Scientist: The target is a DUF2845 domain-containing protein from Hyphomicrobiales, possibly just one domain of it: MLLAISAAWLGFKALRNLSRKQALTRRREELIGKYGQEVAEEILAGKVWQGMSEPQLLDSWGSPVEVGREVIRNKVKETWKYGQTGKNRFLNRVYLENGIVIGWKN

The starting binder is a nanobody, numbered sequentially along its chain: QVQLVEYGGGSVQAGGYLRLSCVASGSIGPLLYAGWYRQAPGKERELVASINNDGSTNYADSVKGRFTISRDNAKNTVYLQMNSLKPEDTAVYYCAAGFAGNFGDLYWGQGTQVTVSS

In silico complex, binder last:
Amino acid sequence: MLLAISAAWLGFKALRNLSRKQALTRRREELIGKYGQEVAEEILAGKVWQGMSEPQLLDSWGSPVEVGREVIRNKVKETWKYGQTGKNRFLNRVYLENGIVIGWKN
Amino acid sequence: QVQLVEYGGGSVQAGGYLRLSCVASGSIGPLLYAGWYRQAPGKERELVASINNDGSTNYADSVKGRFTISRDNAKNTVYLQMNSLKPEDTAVYYCAAGFAGNFGDLYWGQGTQVTVSS
């Protein structure tokens, strides 16, 4: 009885690991199709860089918790806020100008 | 889908040591942030130590020189080595983590009790 329970647990873990690997493979192939292998690898590593587009930032870090937006001197400036730890507390901010990442602050 | 589980809590005498582990499962993207937080009875939860994706660390003043945060990306595990423990370190310790692809929110473990007695 204990051996049968242990075998079922091991089988469940193996199936979950296979499903996760299949999802990672599909995501890798999707990103390569969108951006080519070099950019896809940067996104899969969770990187942010100057010149990165909004779709690439979404693919890298996902949706922000909050977006601040303002128009200054005919430019659209956005602050994408990530890693919320409290009511106005965020671990990271990514700054965009006209839809292009220009910098970030930790 | 992502789960964080803390290990290594327990009771120890003042001056002792413990090593906490936080094991993540179910993530698709790499770890971008991990932190250890603690909450003593009647107090607000406070940051103890954190580590960013670039490896930079931050520590609460009360634990500097005594605690060390580290990570093992191959095992999706974050550690907190706690040396020279004091009764004031008694708290429930929580792991928090943020992952690429879903860094808008943090994931939190259920917590592990650390008790330091004189």

How does it sit?

Colleague: Every structure and binding effect here is computed, not measured. In the binder's CDR1, Pro30 rests on the target's Leu44 and Ala45, Leu32 on Gly46 and Trp61, and Tyr33 on Leu91. CDR3 makes backbone hydrogen bonds from Gly101 to the target's Ser60, Asn102 to Trp61, and Phe103 to Trp61 and Gly83. Phe103 also nestles against Trp61, Tyr82 and Asn92, while Leu106 lies against Gly83 and Leu91. This design is our first baseline.

Scientist: Take Ala100 to Ser with Gly104 to Pro, both in CDR3. Ala100 grazes the target's Gly46 and Ser60, and Gly104 skims residues including Tyr82, Gly83 and Gln84. How would you describe the impact on binding?

Colleague: Strongly negative, the predictions say. The variant finds no reliable placement. Proline may forbid a backbone shape that glycine allows, though the serine could also contribute.

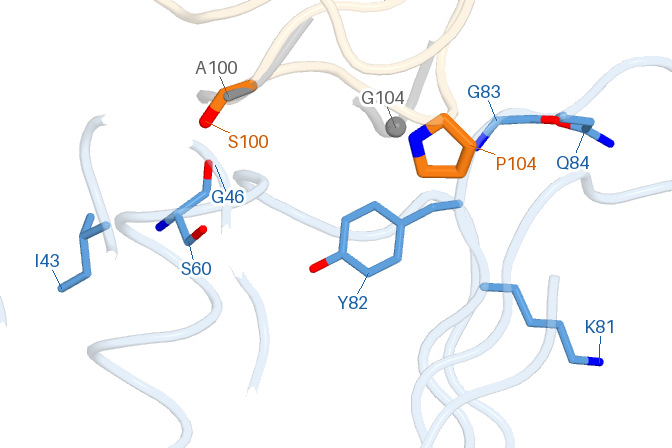
Gly104 to Pro and Ala100 to Ser, overlaid on the earlier pose near the target's Gly46, Ser60 and Gly83, with old side chains gray, new ones orange and target residues blue. Throughout, dashed lines are the polar contacts of just the one model drawn; only those that persist from model to model count as bonds in the text.

Scientist: Asn102 bonds to the target's Trp61 through its backbone, while Asp105 has no lasting contact. Does Asn102 to Ser with Asp105 to Glu strengthen the hold?

Colleague: No, predicted binding gets weaker. Ser102 only brushes Gly62 and Ser63, and Glu105 stays unengaged. The binder shifts, bringing Tyr33 against Trp61, Tyr82 and Gly83, while Phe103 loses Trp61 and Tyr82. That displacement probably explains the cost.

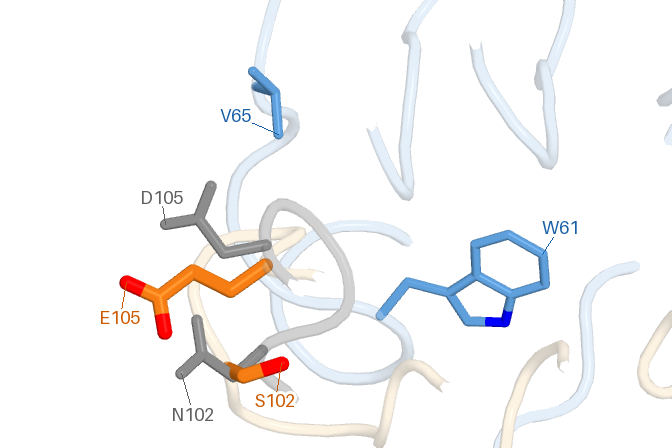
Asn102 to Ser and Asp105 to Glu, with the target's Trp61 and Val65.

Scientist: Is binding lost with Gly101 to Leu, at the backbone link to the target's Ser60?

Colleague: No, it's predicted to be preserved. Leucine keeps that link and reaches Arg27, but the binder's Asn102 loses its bond to Trp61. The two may cancel, and the baseline stays.

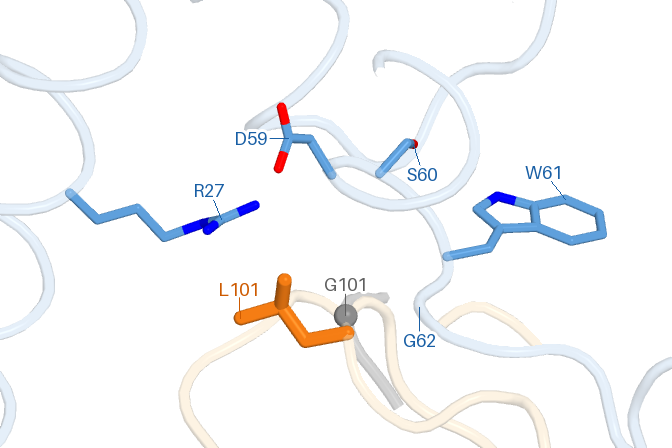
Gly101 to Leu, with the target's Arg27, Ser60 and Trp61.

Scientist: Next come Ala100 to Pro, beside the target's Gly46, and Phe103 to Tyr, against Trp61, Tyr82 and Asn92. Can this variant out-bind the baseline?

Colleague: No, it ties in the predictions. Pro100 settles on Gly46, Tyr103 adds a hydrogen bond to Asn92, and Gly104 gains a backbone bond to Gln84. The extra contacts bring no net benefit, so neither mutation is kept.

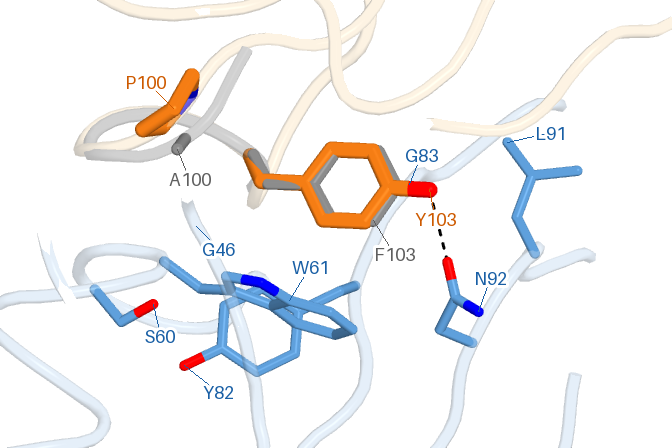
Phe103 to Tyr and Ala100 to Pro, with the target's Gly46, Trp61, Tyr82 and Asn92.

Scientist: What is the impact of Ala100 to Pro alone, where alanine lightly meets the target's Gly46 and Ser60?

Colleague: Negative, most likely. Predicted binding drops and the placement becomes uncertain. Proline may constrain CDR3 awkwardly, a cost that Tyr103 perhaps offset in the pair.

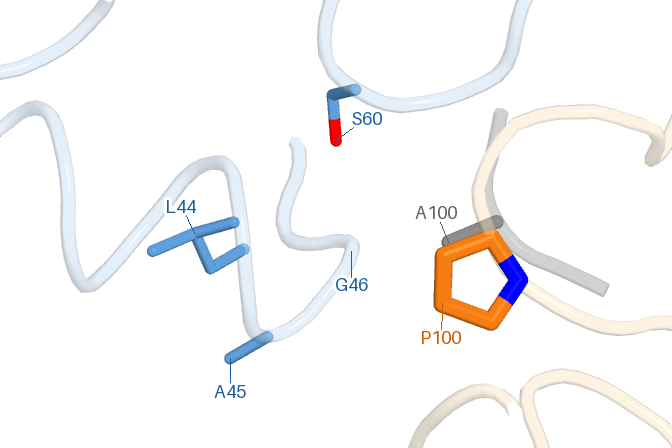
Ala100 to Pro, with the target's Ala45, Gly46 and Ser60.

Scientist: Tyr33 touches the target's Leu91, and Gly101 bonds to Ser60. Does Tyr33 to Trp with Gly101 to Leu tighten the grip?

Colleague: Yes, it strengthens predicted binding, and this becomes the baseline. Trp33 stays on Leu91, while Leu101 keeps Ser60 and adds Arg27. Since leucine alone tied, tryptophan seems to make the difference, by itself or with leucine. Its broader ring may cover Leu91 better.

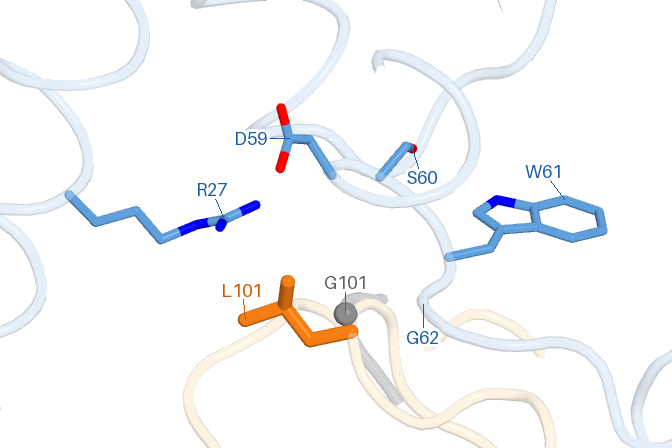
Gly101 to Leu, with the target's Arg27, Asp59 and Ser60.

Scientist: Leu32 lies against the target's Gly46 and Trp61, and Gly104 skims Tyr82, Gly83 and Gln84. Is binding lost with Leu32 to Phe plus Gly104 to Tyr?

Colleague: Yes, predicted binding declines sharply, with no convincing arrangement of the complex. Both mutations add bulk close to the target, so either could cause crowding.

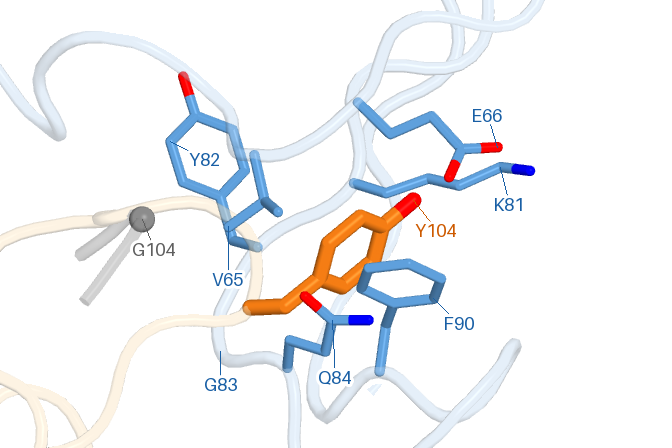
Gly104 to Tyr, overlaid on the earlier pose near the target's Tyr82, Gly83 and Gln84.

Scientist: Can Leu32 to Trp with Leu106 to Ala out-bind the baseline? The first leucine touches the target's Gly46 and Trp61, the second Gly83 and Leu91.

Colleague: No, it's predicted to fall far short, and no dependable pose emerges. Tryptophan may be too large, or alanine too short to cover Leu91.

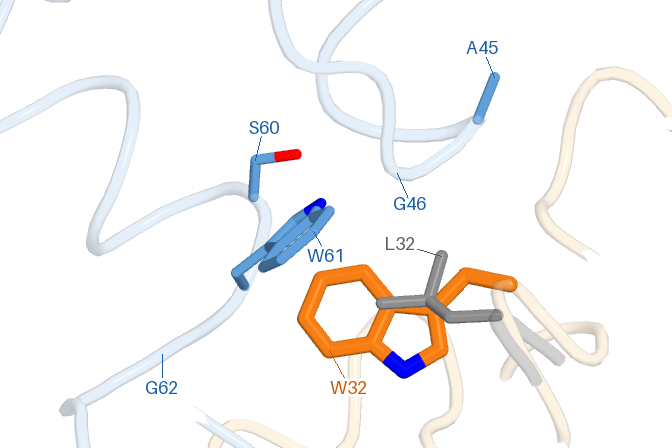
Leu32 to Trp, with the target's Gly46, Ser60 and Trp61.

Scientist: Phe103 now contacts the target's Trp61, Tyr82, Leu91 and Asn92, with backbone bonds to Trp61 and Gly83. How does Phe103 to Ser affect binding?

Colleague: Negatively, in the predictions. Serine just rests on Gly62. The binder's Trp33 picks up Gly83, and its Asn52 reaches Asn92 and Asn106, but Ile28 loses Leu24, Asn53 loses Ala45 and Leu101 loses Ser60. The ring appears to anchor the surrounding interface.

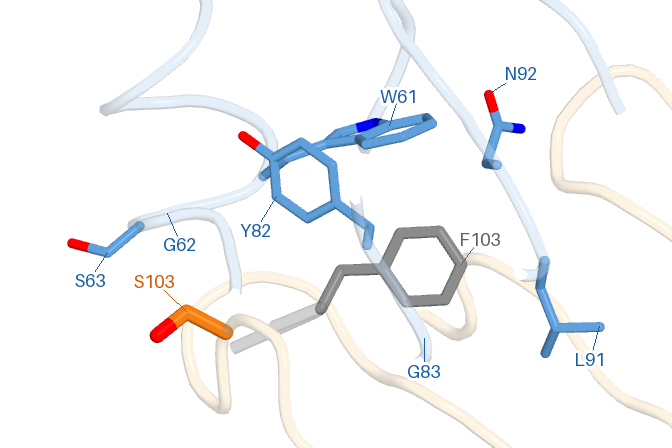
Phe103 to Ser, with the target's Trp61, Gly62, Tyr82 and Asn92.

Scientist: Does Gly26 to Gln with Phe103 to Pro strengthen the hold? Gly26, in CDR1, grazes the target's Arg20, and Phe103 sits against Trp61 and Tyr82.

Colleague: No, predicted binding gets much weaker, without a trustworthy pose. Proline removes both the aromatic ring and a backbone hydrogen-bond donor, making it the likelier cause, though glutamine isn't assessed separately.

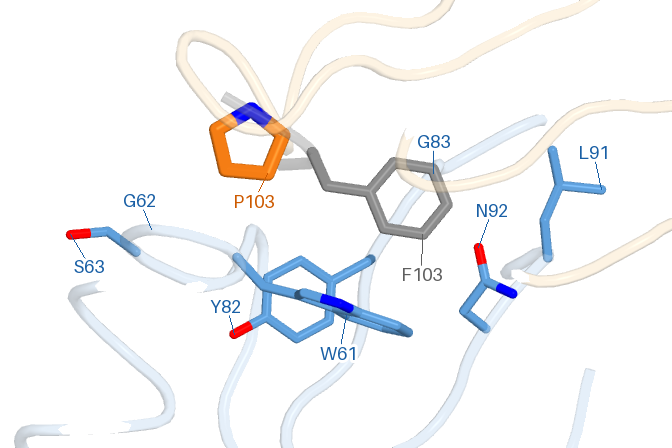
Phe103 to Pro, with the target's Trp61, Tyr82 and Gly83.

Scientist: Is binding lost with Leu32 to Pro plus Phe103 to Tyr? Both original residues touch the target's Trp61, with Leu32 also on Gly46 and Phe103 on Tyr82.

Colleague: Yes, it's expected to decline steeply, and the binder has no clear placement. Tyr103 was tolerated earlier, so suspicion falls on Pro32, which may distort CDR1 and give up leucine's nonpolar contact.

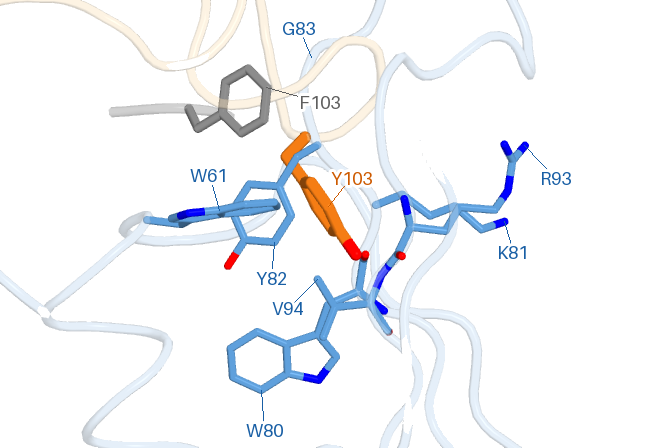
Phe103 to Tyr, overlaid on the earlier pose near the target's Trp61, Tyr82 and Gly83.

Scientist: Ala100 brushes the target's Gly46, Ser60 and Trp61, while Leu101 meets Arg27 and bonds to Ser60. Can Ala100 to Thr with Leu101 to Tyr beat the baseline?

Colleague: No, it falls well short in the predictions, with no credible pose. Branched threonine or bulky tyrosine might disturb the backbone's approach to Ser60.

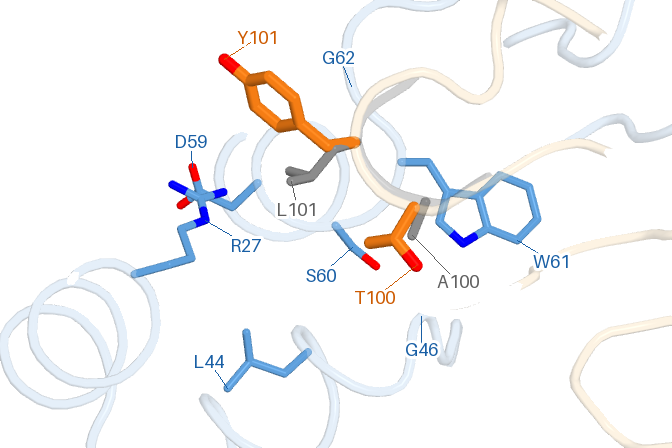
Leu101 to Tyr and Ala100 to Thr, with the target's Arg27, Gly46 and Ser60.

Scientist: How would you describe the impact of Phe103 to Tyr alone, among the target's Trp61, Tyr82, Leu91 and Asn92?

Colleague: Positive, most likely: predicted binding improves, and this becomes the baseline. The ring stays against Trp61 and Tyr82 and gains a hydrogen bond to Asn92, although the Leu91 contact and the backbone bond to Trp61 drop out. The binder's Ile28 also reaches Arg20, and Asn53 in CDR2 bonds to Gly46's backbone. Tyrosine plausibly suits a site that is aromatic with a polar edge.

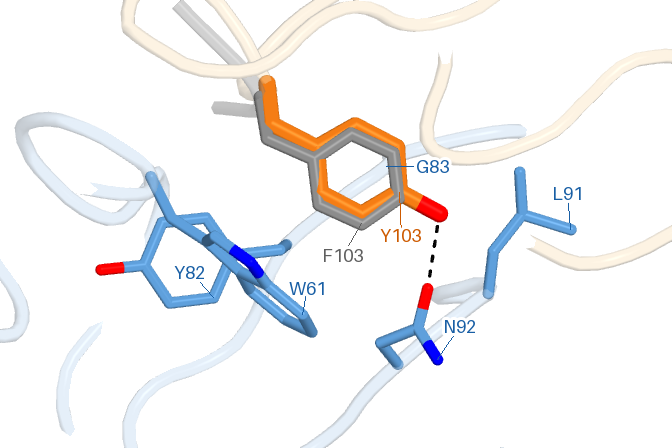
Phe103 to Tyr, with the target's Trp61, Tyr82 and Asn92.

Scientist: Pro30 rests on the target's Leu44 and Ala45, and Asp105 has no stable partner. Does Pro30 to Ala with Asp105 to Asn strengthen binding?

Colleague: Yes, predicted binding is stronger, and both join the baseline. Ala30 keeps only Ala45, and Asn105 remains unengaged, so the contacts don't explain the gain. A more flexible CDR1 or the removal of a negative charge might contribute.

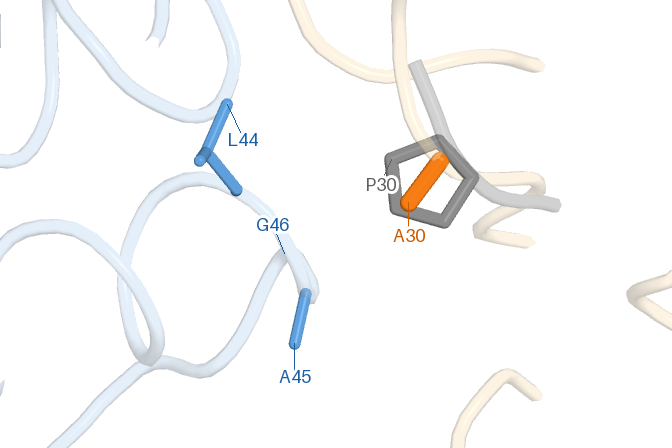
Pro30 to Ala, with the target's Leu44, Ala45 and Gly46.

Scientist: Gly26 grazes the target's Arg20, and Asn52 in CDR2 grazes its Asn106. Is binding lost with Gly26 to Tyr plus Asn52 to Thr?

Colleague: No, it's expected to stay about level. Tyr26 lies against Arg20, but Thr52 makes no lasting contact and Asn53 loses its bond to Gly46. These changes may balance, and the baseline stays.

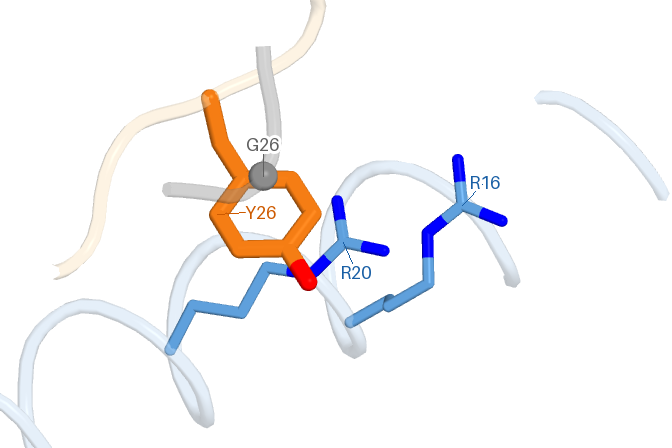
Gly26 to Tyr, with the target's Arg16 and Arg20.

Scientist: Trp33 covers the target's Leu91, while Leu101 touches Arg27 and bonds to the Ser60 and Trp61 backbone. Can Trp33 to Phe with Leu101 to Asn out-bind the baseline?

Colleague: No, it's predicted to fall short. Phe33 still meets Leu91, Asn101 hydrogen-bonds to Arg27 and keeps Ser60, and Gly104 gains a backbone bond to Gly83, but Asn53 loses Gly46. The new bonds may not repay the lost nonpolar surface, though either mutation could be responsible.

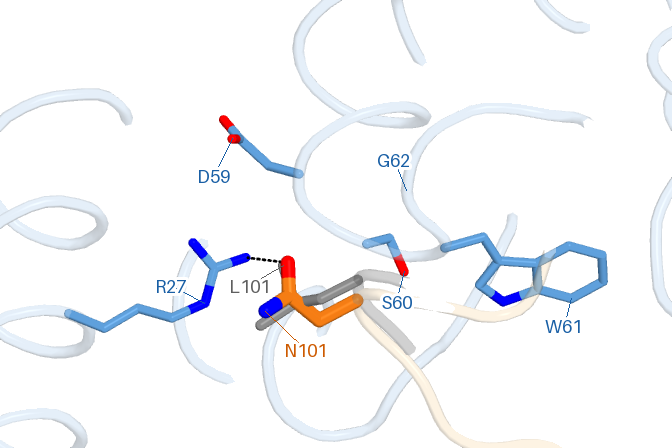
Leu101 to Asn, with the target's Arg27, Ser60 and Trp61.

Scientist: Which design is best overall?

Colleague: The one carrying Pro30 to Ala, Tyr33 to Trp, Gly101 to Leu, Phe103 to Tyr and Asp105 to Asn. It's predicted to bind far better than the start, with moderate confidence in its interface: QVQLVEYGGGSVQAGGYLRLSCVASGSIGALLWAGWYRQAPGKERELVASINNDGSTNYADSVKGRFTISRDNAKNTVYLQMNSLKPEDTAVYYCAAGFALNYGNLYWGQGTQVTVSS

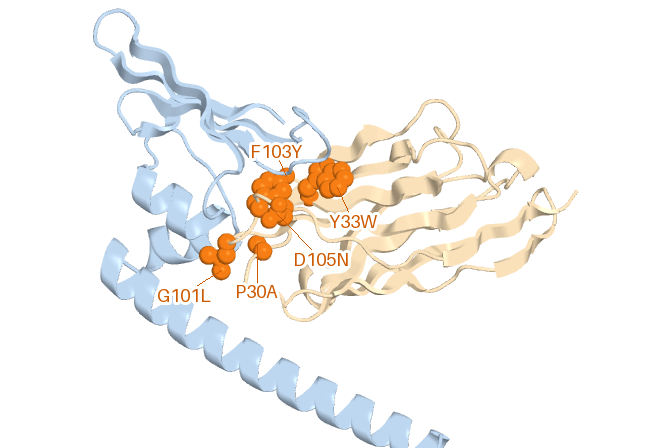
The whole final complex, with the target pale blue, the binder pale orange and side chains that differ from the start as orange spheres.

Scientist: So what does this target want from a binder?

Colleague: The predictions favor an aromatic ring at binder position 103 against the target's Trp61 and Tyr82, preferably tyrosine, which also bonds to Asn92. Around it they favor Leu32 on Gly46 and Trp61, Trp33 and Leu106 on Leu91, and Leu101 beside Arg27. Hydrogen bonds to the target's backbone complete the interface, from CDR3 to Ser60, Trp61, Gly83 and Gln84, and from Asn53 to Ala45 and Gly46. Ala30 and Asn105 are favored as a pair.

They argue against losing the ring at 103 or putting proline at 100. Keeping Leu32, Ala100 and Gly104 looks safest, although most evidence there comes from paired mutations. Extra contacts alone don't guarantee stronger predicted binding.